Mutating a minibinder against a Litoribrevibacter DUF2059 protein

Methionine is the signature residue of this site, recurring along the helices of the target, a DUF2059 domain-containing protein from Litoribrevibacter. An 87-residue minibinder meets these helices mainly through its N-terminal loop and its first and fourth helices. Every structure and binding outcome here is a prediction, with no affinity measurement behind it.

Target sequence: MNSMLRFGGVVLALCLGWSSTLLADNLTGNLVAQWIKSQKAVEVFGDKYESKLEPFDANIEKQESLEEAFRQGVVALKKTGLYNEFDGVVDGFGFDSPEQWSQVGAQIMTAYMSLEMNQQAPQMKQMMAQMQAMMDNDQIPAEQKEMMKNAMRQSKNMYESTKNVPQADIDAIKPYLSQLRTMGEDEAEPEMP

Starting binder sequence: SYSRFFLKFKGFIKLLDVISDVINRGKISEEEADKIKEIIEKLVKDEEVKEELLSLLDKVKDLYDKGESEAKDVLVYLFMIMGEVLS

The two are predicted to dock like this:
């Protein structure tokens, strides 16, 4: 079996498949600001307890939605005995609990992804059309077409789900777009040789 | 770990933008190929998968240089694999 066939499955939806069920409360500018301000302290906490928390990274990264990934992060805090200390960290930024901090984080990232995908909507529509044209090509093997069907369905679902994010959440994050766009780049993987 | 999710999404969006430009022009510049290569090298952890993706990129460059109609299809396939790997 060639290497292309071993990548079959539910790939794009897993990475970009945020929950269709949005959180009950909309974001406010204050919640977004405090969540962003908390990131340095959360990074310091994560660095301090890396050896305890690292074993849970694979499980968190494989989750099908941002909400579940954040929830599994809280589960890891509970399993390692770190929940109360993390609660103290996020309390300093006005959050009632690790669960609330995680919920706000999922909403921020979901709104950010929706805003970025909407800006790329013409490119995404074109890509889906190119994928469909490949599906119409009779020379492509049936197994490869099955993988492509899955990728196309997930791309369409991701694109359609960007329309279900409350405008209030999108508006709340807009003042912080430059900060969100650069977030995480300081934690880039080490260079390979 | 939440930063890794964010980084993967940003890489996917950048890849979509670059690949769409290539498809629209019907050719790939050295700068665009370098951007795609950088995304693959930075975000793909599995060395065997990384090598396969870089080989696909080399094939895309060769096919566009020769004016072969397959070039676009291979590039779209590369994009699909990247979406799977980054999930």
């Amino acid at each position: 079996m060639n290497s292309m066939l071993r990548f079959g499955g539910v790939v794009l939806a897993l990475c970009l498949g945020w929950s269709s069920t949005l959180l009950a409360d909309n974001l406010t500018g204050n919640l977004v600001a405090q969540w962003i301000k908390s990131q340095k302290a959360v990074e310091v906490f994560g660095d301090k307890y890396e050896s305890k928390l690292e074993p849970f990274d694979a499980n968190i990264e494989k989750q099908e939605s941002l909400e579940e990934a954040f929830r599994q992060g809280v589960v890891a805090l509970k399993k390692t005995g770190l929940y109360n200390e993390f609660d103290g960290v996020v309390d300093g930024f006005g959050f009632d609990s690790p669960e609330q901090w995680s919920q706000v984080g999922a909403q921020i990232m979901t709104a950010y992804m929706s805003l970025e995908m909407n800006q790329q909507a013409p490119q995404m529509k074109q890509m889906m059309a190119q994928m469909q044209a490949m599906m119409d090509n009779d020379q492509i093997p049936a197994e490869q077409k099955e993988m492509m069907k899955n990728a196309m369905r997930q791309s369409k679902n991701m694109y359609e789900s960007t329309k279900n994010v409350p405008q209030a959440d999108i508006d709340a994050i807009k003042p912080y777009l430059s900060q969100l766009r650069t977030m995480g780049e300081d934690e880039a993987e080490p260079e390979m040789p | 770990s939440y930063s890794r999710f964010f980084l993967k999404f940003k890489g996917f969006i950048k890849l979509l933008d670059v690949i769409s430009d290539v498809i629209n022009r019907g050719k790939i510049s050295e700068e665009e190929a370098d951007k795609i290569k950088e995304i693959i090298e930075k975000l793909v952890k599995d060395e065997e998968v990384k090598e396969e993706l870089l080989s696909l990129l080399d094939k895309v460059k060769d096919l566009y240089d020769k004016g072969e109609s397959e070039a676009k299809d291979v590039l779209v396939y590369l994009f699909m694999i990247m979406g799977e790997v980054l999930s």

Each mutant is made from, and compared with, the best binder so far, called the baseline. All mutations are in the binder.

S3P+S20T changes a loop serine that hydrogen-bonds to target E187 and a first-helix serine that rests on target Q123. The pair is a predicted gain for binding and becomes the baseline. The binder shifts, with P3 settling against target F70 and M109, and T20 reaching target Q126 as well as Q123. Proline may stiffen the loop while covering a nonpolar patch, and threonine adds a methyl group, but their contributions cannot be separated.

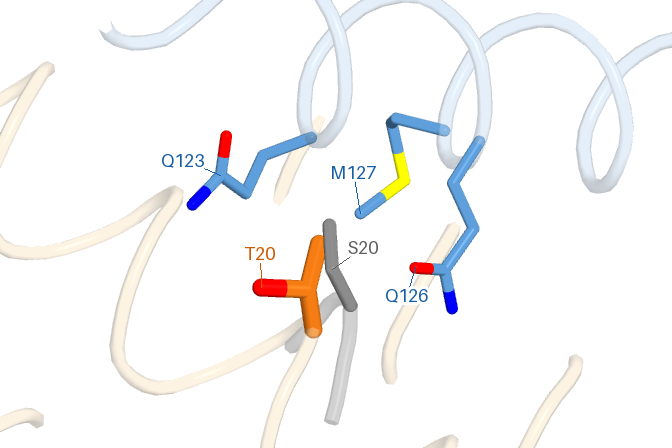
S20T, with the old side chain in gray, the new one in orange, and target Q123, Q126 and M127 in blue. Here and below, any dashes link polar atoms that lie close in one sampled model; a bond that most other predictions lack is treated as absent in the text.

F12Y adds a hydroxyl to a first-helix ring that lies against target M124. Once it is introduced, the modelled binder is neither tighter nor weaker, so F12 stays. The tyrosine keeps M124 and adds target M158, while binder K14 loses its salt bridge to target E185. Either aromatic ring seems to fit here.

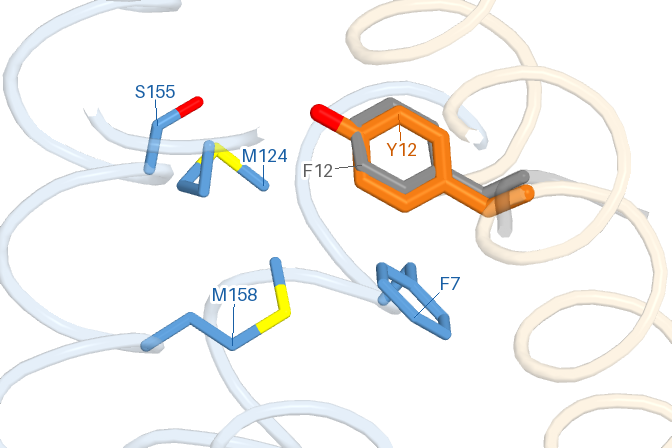
F12Y among target F7, M124, S155 and M158.

S1K+S87V alters both ends of the chain, where S1 grazes target E187 and S87 sits against target V10. Put simply, the pair is expected to make this binder stick less tightly, and it is dropped. K1 only brushes target E50 and E187, and V87 skims target V11, A13 and L14. Neither finds a firm partner, although such light contacts hardly explain the loss.

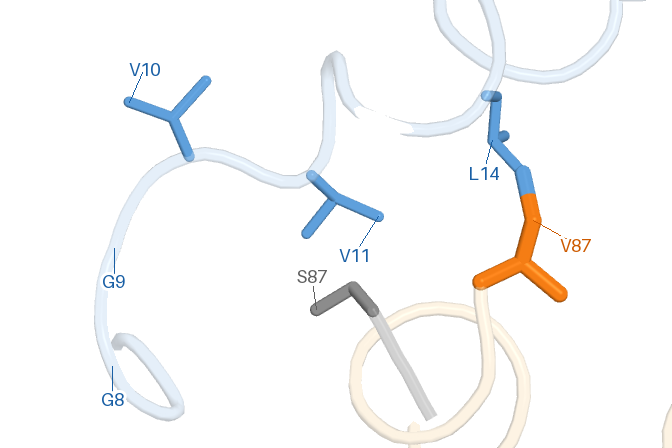
S87V beside target G8, G9, V10, V11 and L14.

F5L+F9S replaces two rings on the first helix: F5 touches target L14 and L66, and F9 nestles among target Y112, M113, E116 and M117. Taken together, the mutations appear to disfavor binding in the model, and both rings stay. L5 makes only glancing contacts, S9 retains just M113, and the binder moves. Lost nonpolar burial is the likely cause, though this mutant cannot divide the cost between the positions.

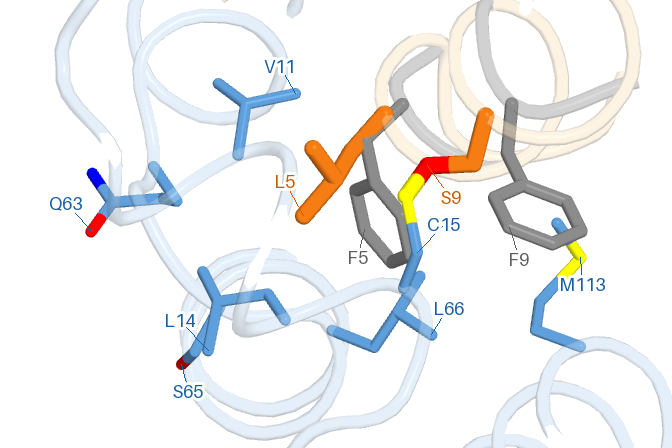
F5L+F9S with target residues including L14, Q63, L66 and M113.

Y2W+D73S changes the loop tyrosine lying on target Q39, M183 and G184, and a fourth-helix aspartate against target M134. For this variant, predicted binding probably deteriorates, so the baseline holds. W2 moves to target F70, binder P3 loses its hold on F70 and M109, and S73 scarcely reaches M134. The larger indole may crowd the proline off its patch, but the serine could also contribute.

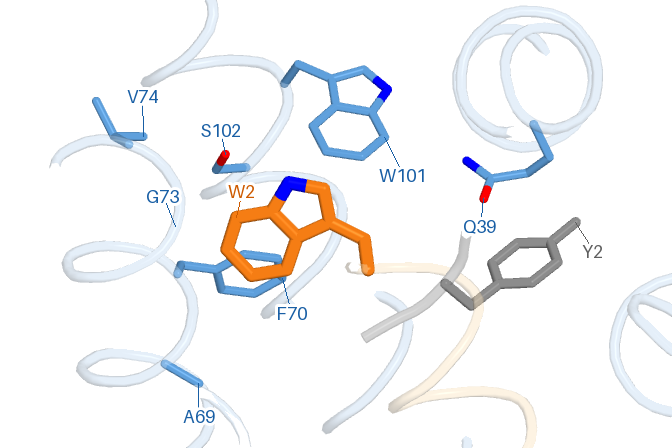
Y2W with target residues including Q39, F70 and W101.

R4L replaces an arginine at the start of the first helix that leans on target E61. It is a computed gain for binding and joins the baseline. L4 has no consistent target partner in this model, and the salt bridge between binder K14 and target E185 disappears, so the contacts do not explain the improvement. One possibility is that removing a positive charge near the helix's N-terminus steadies the helix.

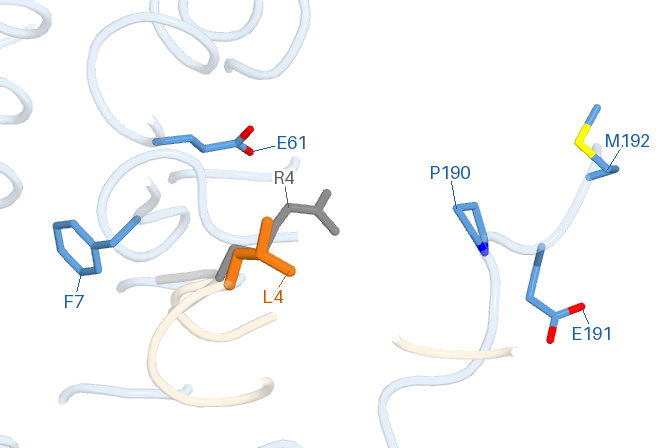
R4L with target F7, E61, P190, E191 and M192.

F6L shrinks a first-helix residue tucked among target M109, Y112 and M183. With it in place, the binder is predicted to become weaker, and F6 is retained. Leucine still meets M109 and Y112 but loses M183, and the binder changes position. The phenyl ring probably spans this hydrophobic pocket in a way that a shorter, branched side chain cannot.

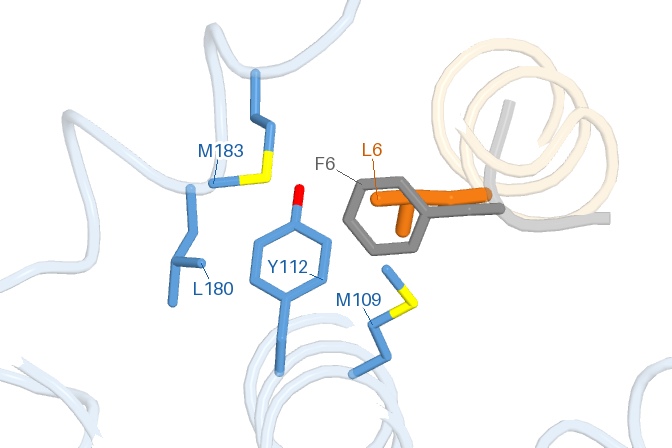
F6L among target M109, Y112, L180 and M183.

F9L makes the same substitution a turn further along, at the ring contacting target Y112, M113, E116 and M117. In short, it makes the modelled binder stick less tightly and is set aside. L9 keeps only Y112 and M113. The pose also changes, with binder Y2 leaving target M183 and G184 for F70, W101 and M109. Hydrophobicity alone seems insufficient at position 9, where the ring's reach and flat face may help seat the whole helix.

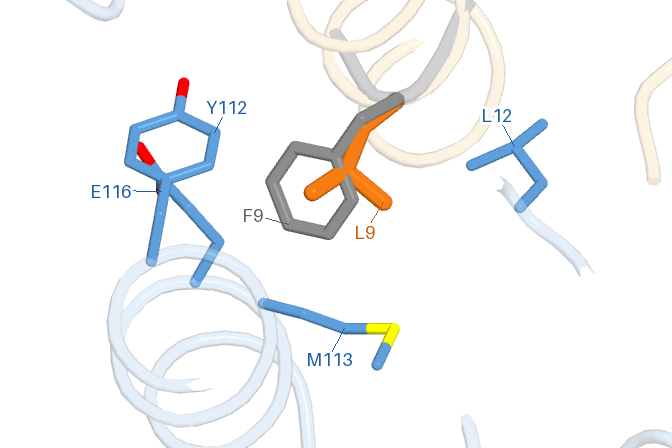
F9L near target L12, Y112, M113 and E116, with the old binder superimposed on the new pose.

Y2L+D73L puts leucine in place of the tyrosine on target Q39, M183 and G184 and the aspartate on target M134. As a pair, these appear to disfavor predicted binding, and neither is kept. L2 contacts target M109 and M183, L73 stays on M134, and binder F6 loses M183. Both replacements of Y2 disturb a neighbor's packing, suggesting that tyrosine organizes this corner, but each comes with a mutation at 73.

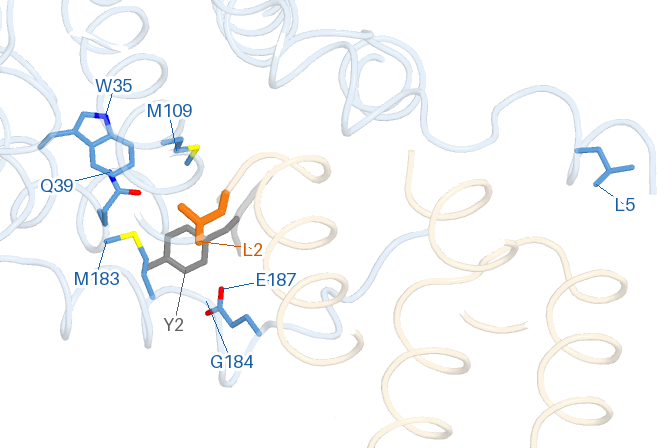
Y2L with target residues including Q39, M109, M183 and G184.

K72L replaces a fourth-helix lysine that lies along target Q130 and hydrogen-bonds to it. For the K72L variant, computed binding probably worsens, so the lysine remains. Leucine still touches Q130 but cannot donate a hydrogen bond, and binder T20 loses target Q126. The glutamine's amide seems to prefer a polar partner.

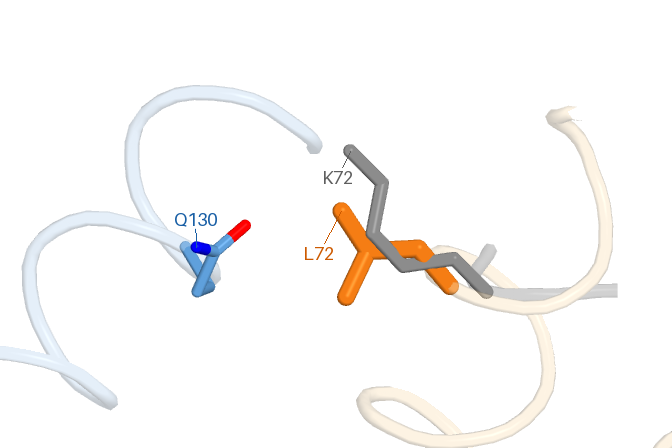
K72L beside target Q130.

I13M+M80V changes a first-helix isoleucine against target Q120 and a fourth-helix methionine against target M131 and M148. The combination is a predicted gain for binding and is carried forward. M13 contacts target M117 as well as Q120, and forms a backbone hydrogen bond to Q120. V80 keeps the old partners and adds target M147 and A151. Flexible reach may suit one spot and compactness the other, but neither mutation can claim the credit alone.

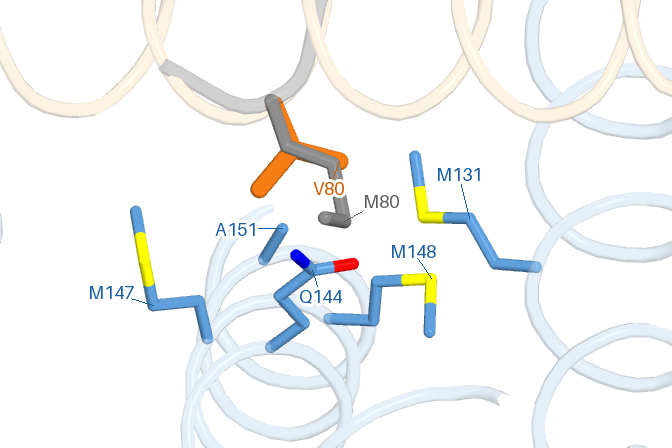
M80V among target M131, Q144, M147, M148 and A151.

F6M+F9M exchanges rings for flexible chains, with F6 now touching target M109, Y112, M113 and M183, and F9 touching Y112, M113, E116 and M117. Once both are introduced, the binder is expected to be weaker, and the baseline stands. M6 meets target L66, M109 and M113, while M9 keeps only M113, so neither touches Y112. Binder K10 also loses its hydrogen bond to the backbone of target L180. Rigid rings apparently serve better around this tyrosine.

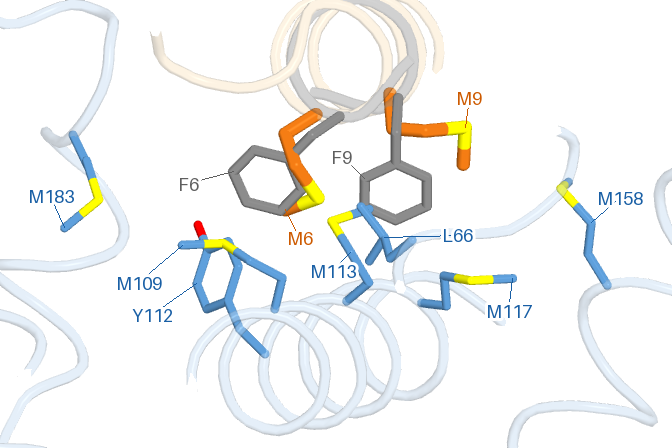
F6M+F9M with target residues including M109, Y112, M113 and M183.

N24D places a charge on a first-helix residue that hydrogen-bonds to target Q126. Put simply, the binder is predicted to stick much as before, and N24 stays. Aspartate preserves the hydrogen bond, presumably because either side chain can offer an oxygen to the glutamine's amide.

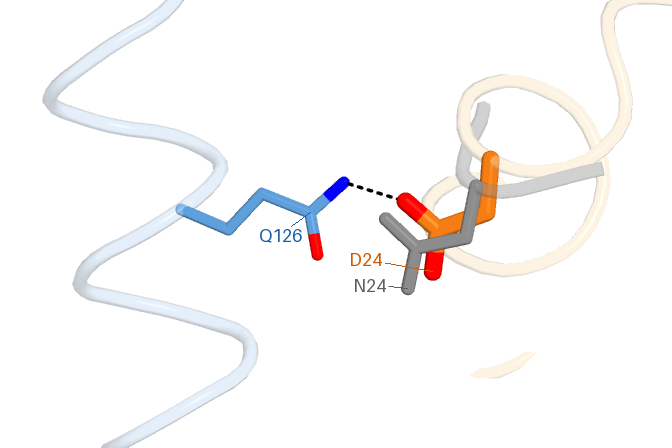
N24D beside target Q126.

L16G removes a first-helix side chain lying among target Q123, M124 and M127. Taken on its own, it appears to disfavor binding in the model and is discarded. Glycine makes only faint contact with M127, the binder shifts, and its P3 comes off target F70. The mutation probably leaves a gap in the interface, and glycine may loosen the helix too.

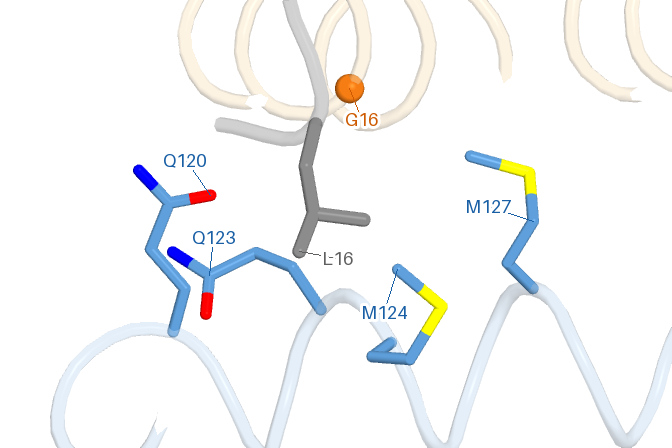
L16G with target Q120, Q123, M124 and M127.

F9H+L16I changes the ring against target Y112, M113, E116 and M117, along with the leucine against target Q123, M124 and M127. For this variant, modelled binding probably deteriorates, leaving the baseline unchanged. H9 hydrogen-bonds to E116 and keeps M113 and M117 but loses Y112, while I16 loses M127. New polar contacts, including one between binder D17 and target Q120, seem not to repay the lost packing. Either mutation could be responsible.

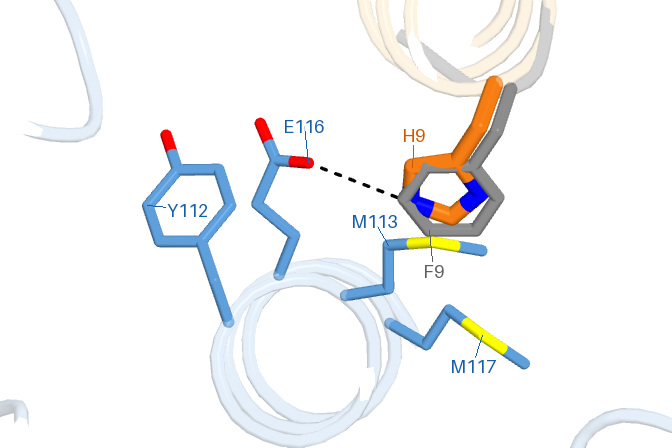
F9H among target Y112, M113, E116 and M117.

V49N+V80L alters a third-helix valine with no regular target contact and the valine against target M131, M147, M148 and A151. The pair is computed to be binding-neutral and is not adopted. N49 still has no steady partner, and L80 trades A151 for target F7. The surrounding methionines may be pliable enough to accept aliphatic side chains of different sizes.

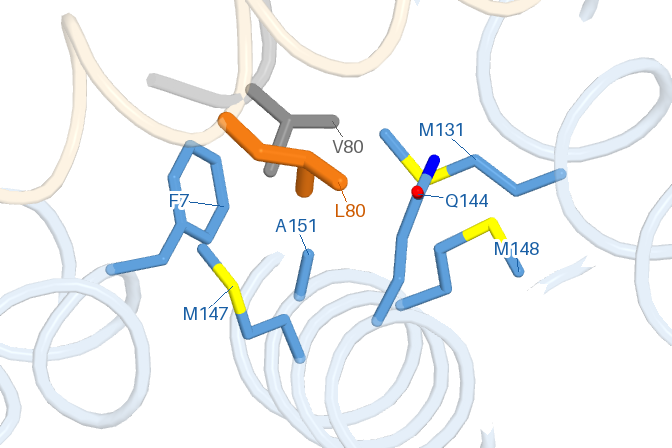
V80L with target F7, M131, Q144, M147, M148 and A151.

I81Q puts a polar side chain at a fourth-helix position that just grazes target M147. Once it is introduced, predicted binding is neither tighter nor weaker, so I81 remains. Glutamine lies more fully against M147, but this position seems too peripheral for that to matter.

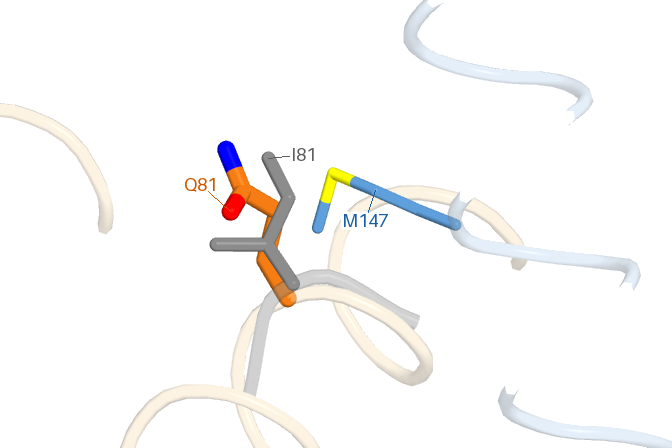
I81Q beside target M147.

K42L+D73N neutralizes a second-helix lysine that brushes target E185 and A188, and the aspartate on target M134. In plain terms, the binder is expected to stick just as before, and neither mutation is kept. L42 rests on A188, N73 keeps M134, and binder S1 gains a hydrogen bond to target E187. Neither charge looks important, unless opposing effects cancel.

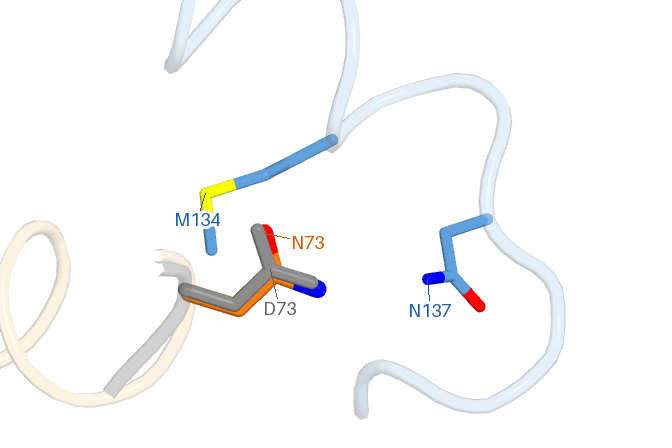
D73N beside target M134 and N137.

The best design overall is S3P+R4L+I13M+S20T+M80V, which is predicted to bind far better than the starting binder and has a confidently modelled interface.

Final binder sequence: SYPLFFLKFKGFMKLLDVITDVINRGKISEEEADKIKEIIEKLVKDEEVKEELLSLLDKVKDLYDKGESEAKDVLVYLFVIMGEVLS

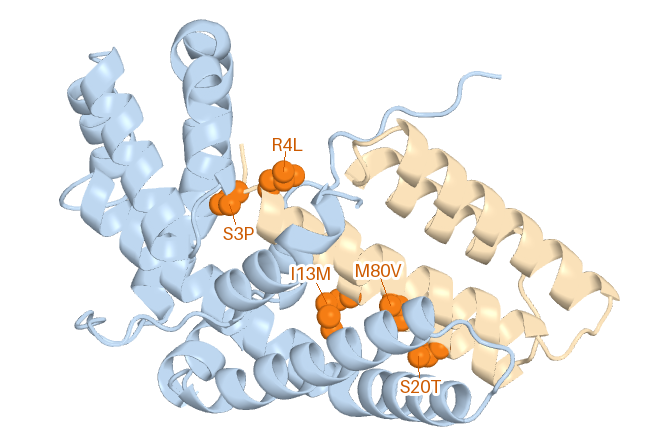
The whole final complex, with the target in pale blue, the binder in pale orange, and side chains that differ from the start as orange spheres.

The predictions favor a binder whose first helix presents a well-filled hydrophobic face. They prefer phenylalanine at binder positions 6 and 9, against target Y112 and its neighboring methionines, and leucine at 16, against target M124 and M127. Single mutations support each of these choices. Proline at 3 with threonine at 20, and methionine at 13 with valine at 80, are favored as pairs, and leucine also seems tolerated at 80. Leucine at 4 helps for unclear reasons, though it does touch target E61 in the final model.

Around this core, the models retain polar partners: binder K10 for the backbone of target L180, R181 and M183, and asparagine or aspartate at 24 for target Q126. Lysine is preferred to leucine at binder position 72, although its bond to target Q130 is absent from the final model. Binder Y2 is worth keeping, on evidence from paired mutations only, while positions 12, 42, 49 and 81 accept the substitutions tried. What the predictions discourage is shrinking the central side chains or exchanging the rings at 6 and 9 for flexible or polar groups, even when a new hydrogen bond comes with the exchange.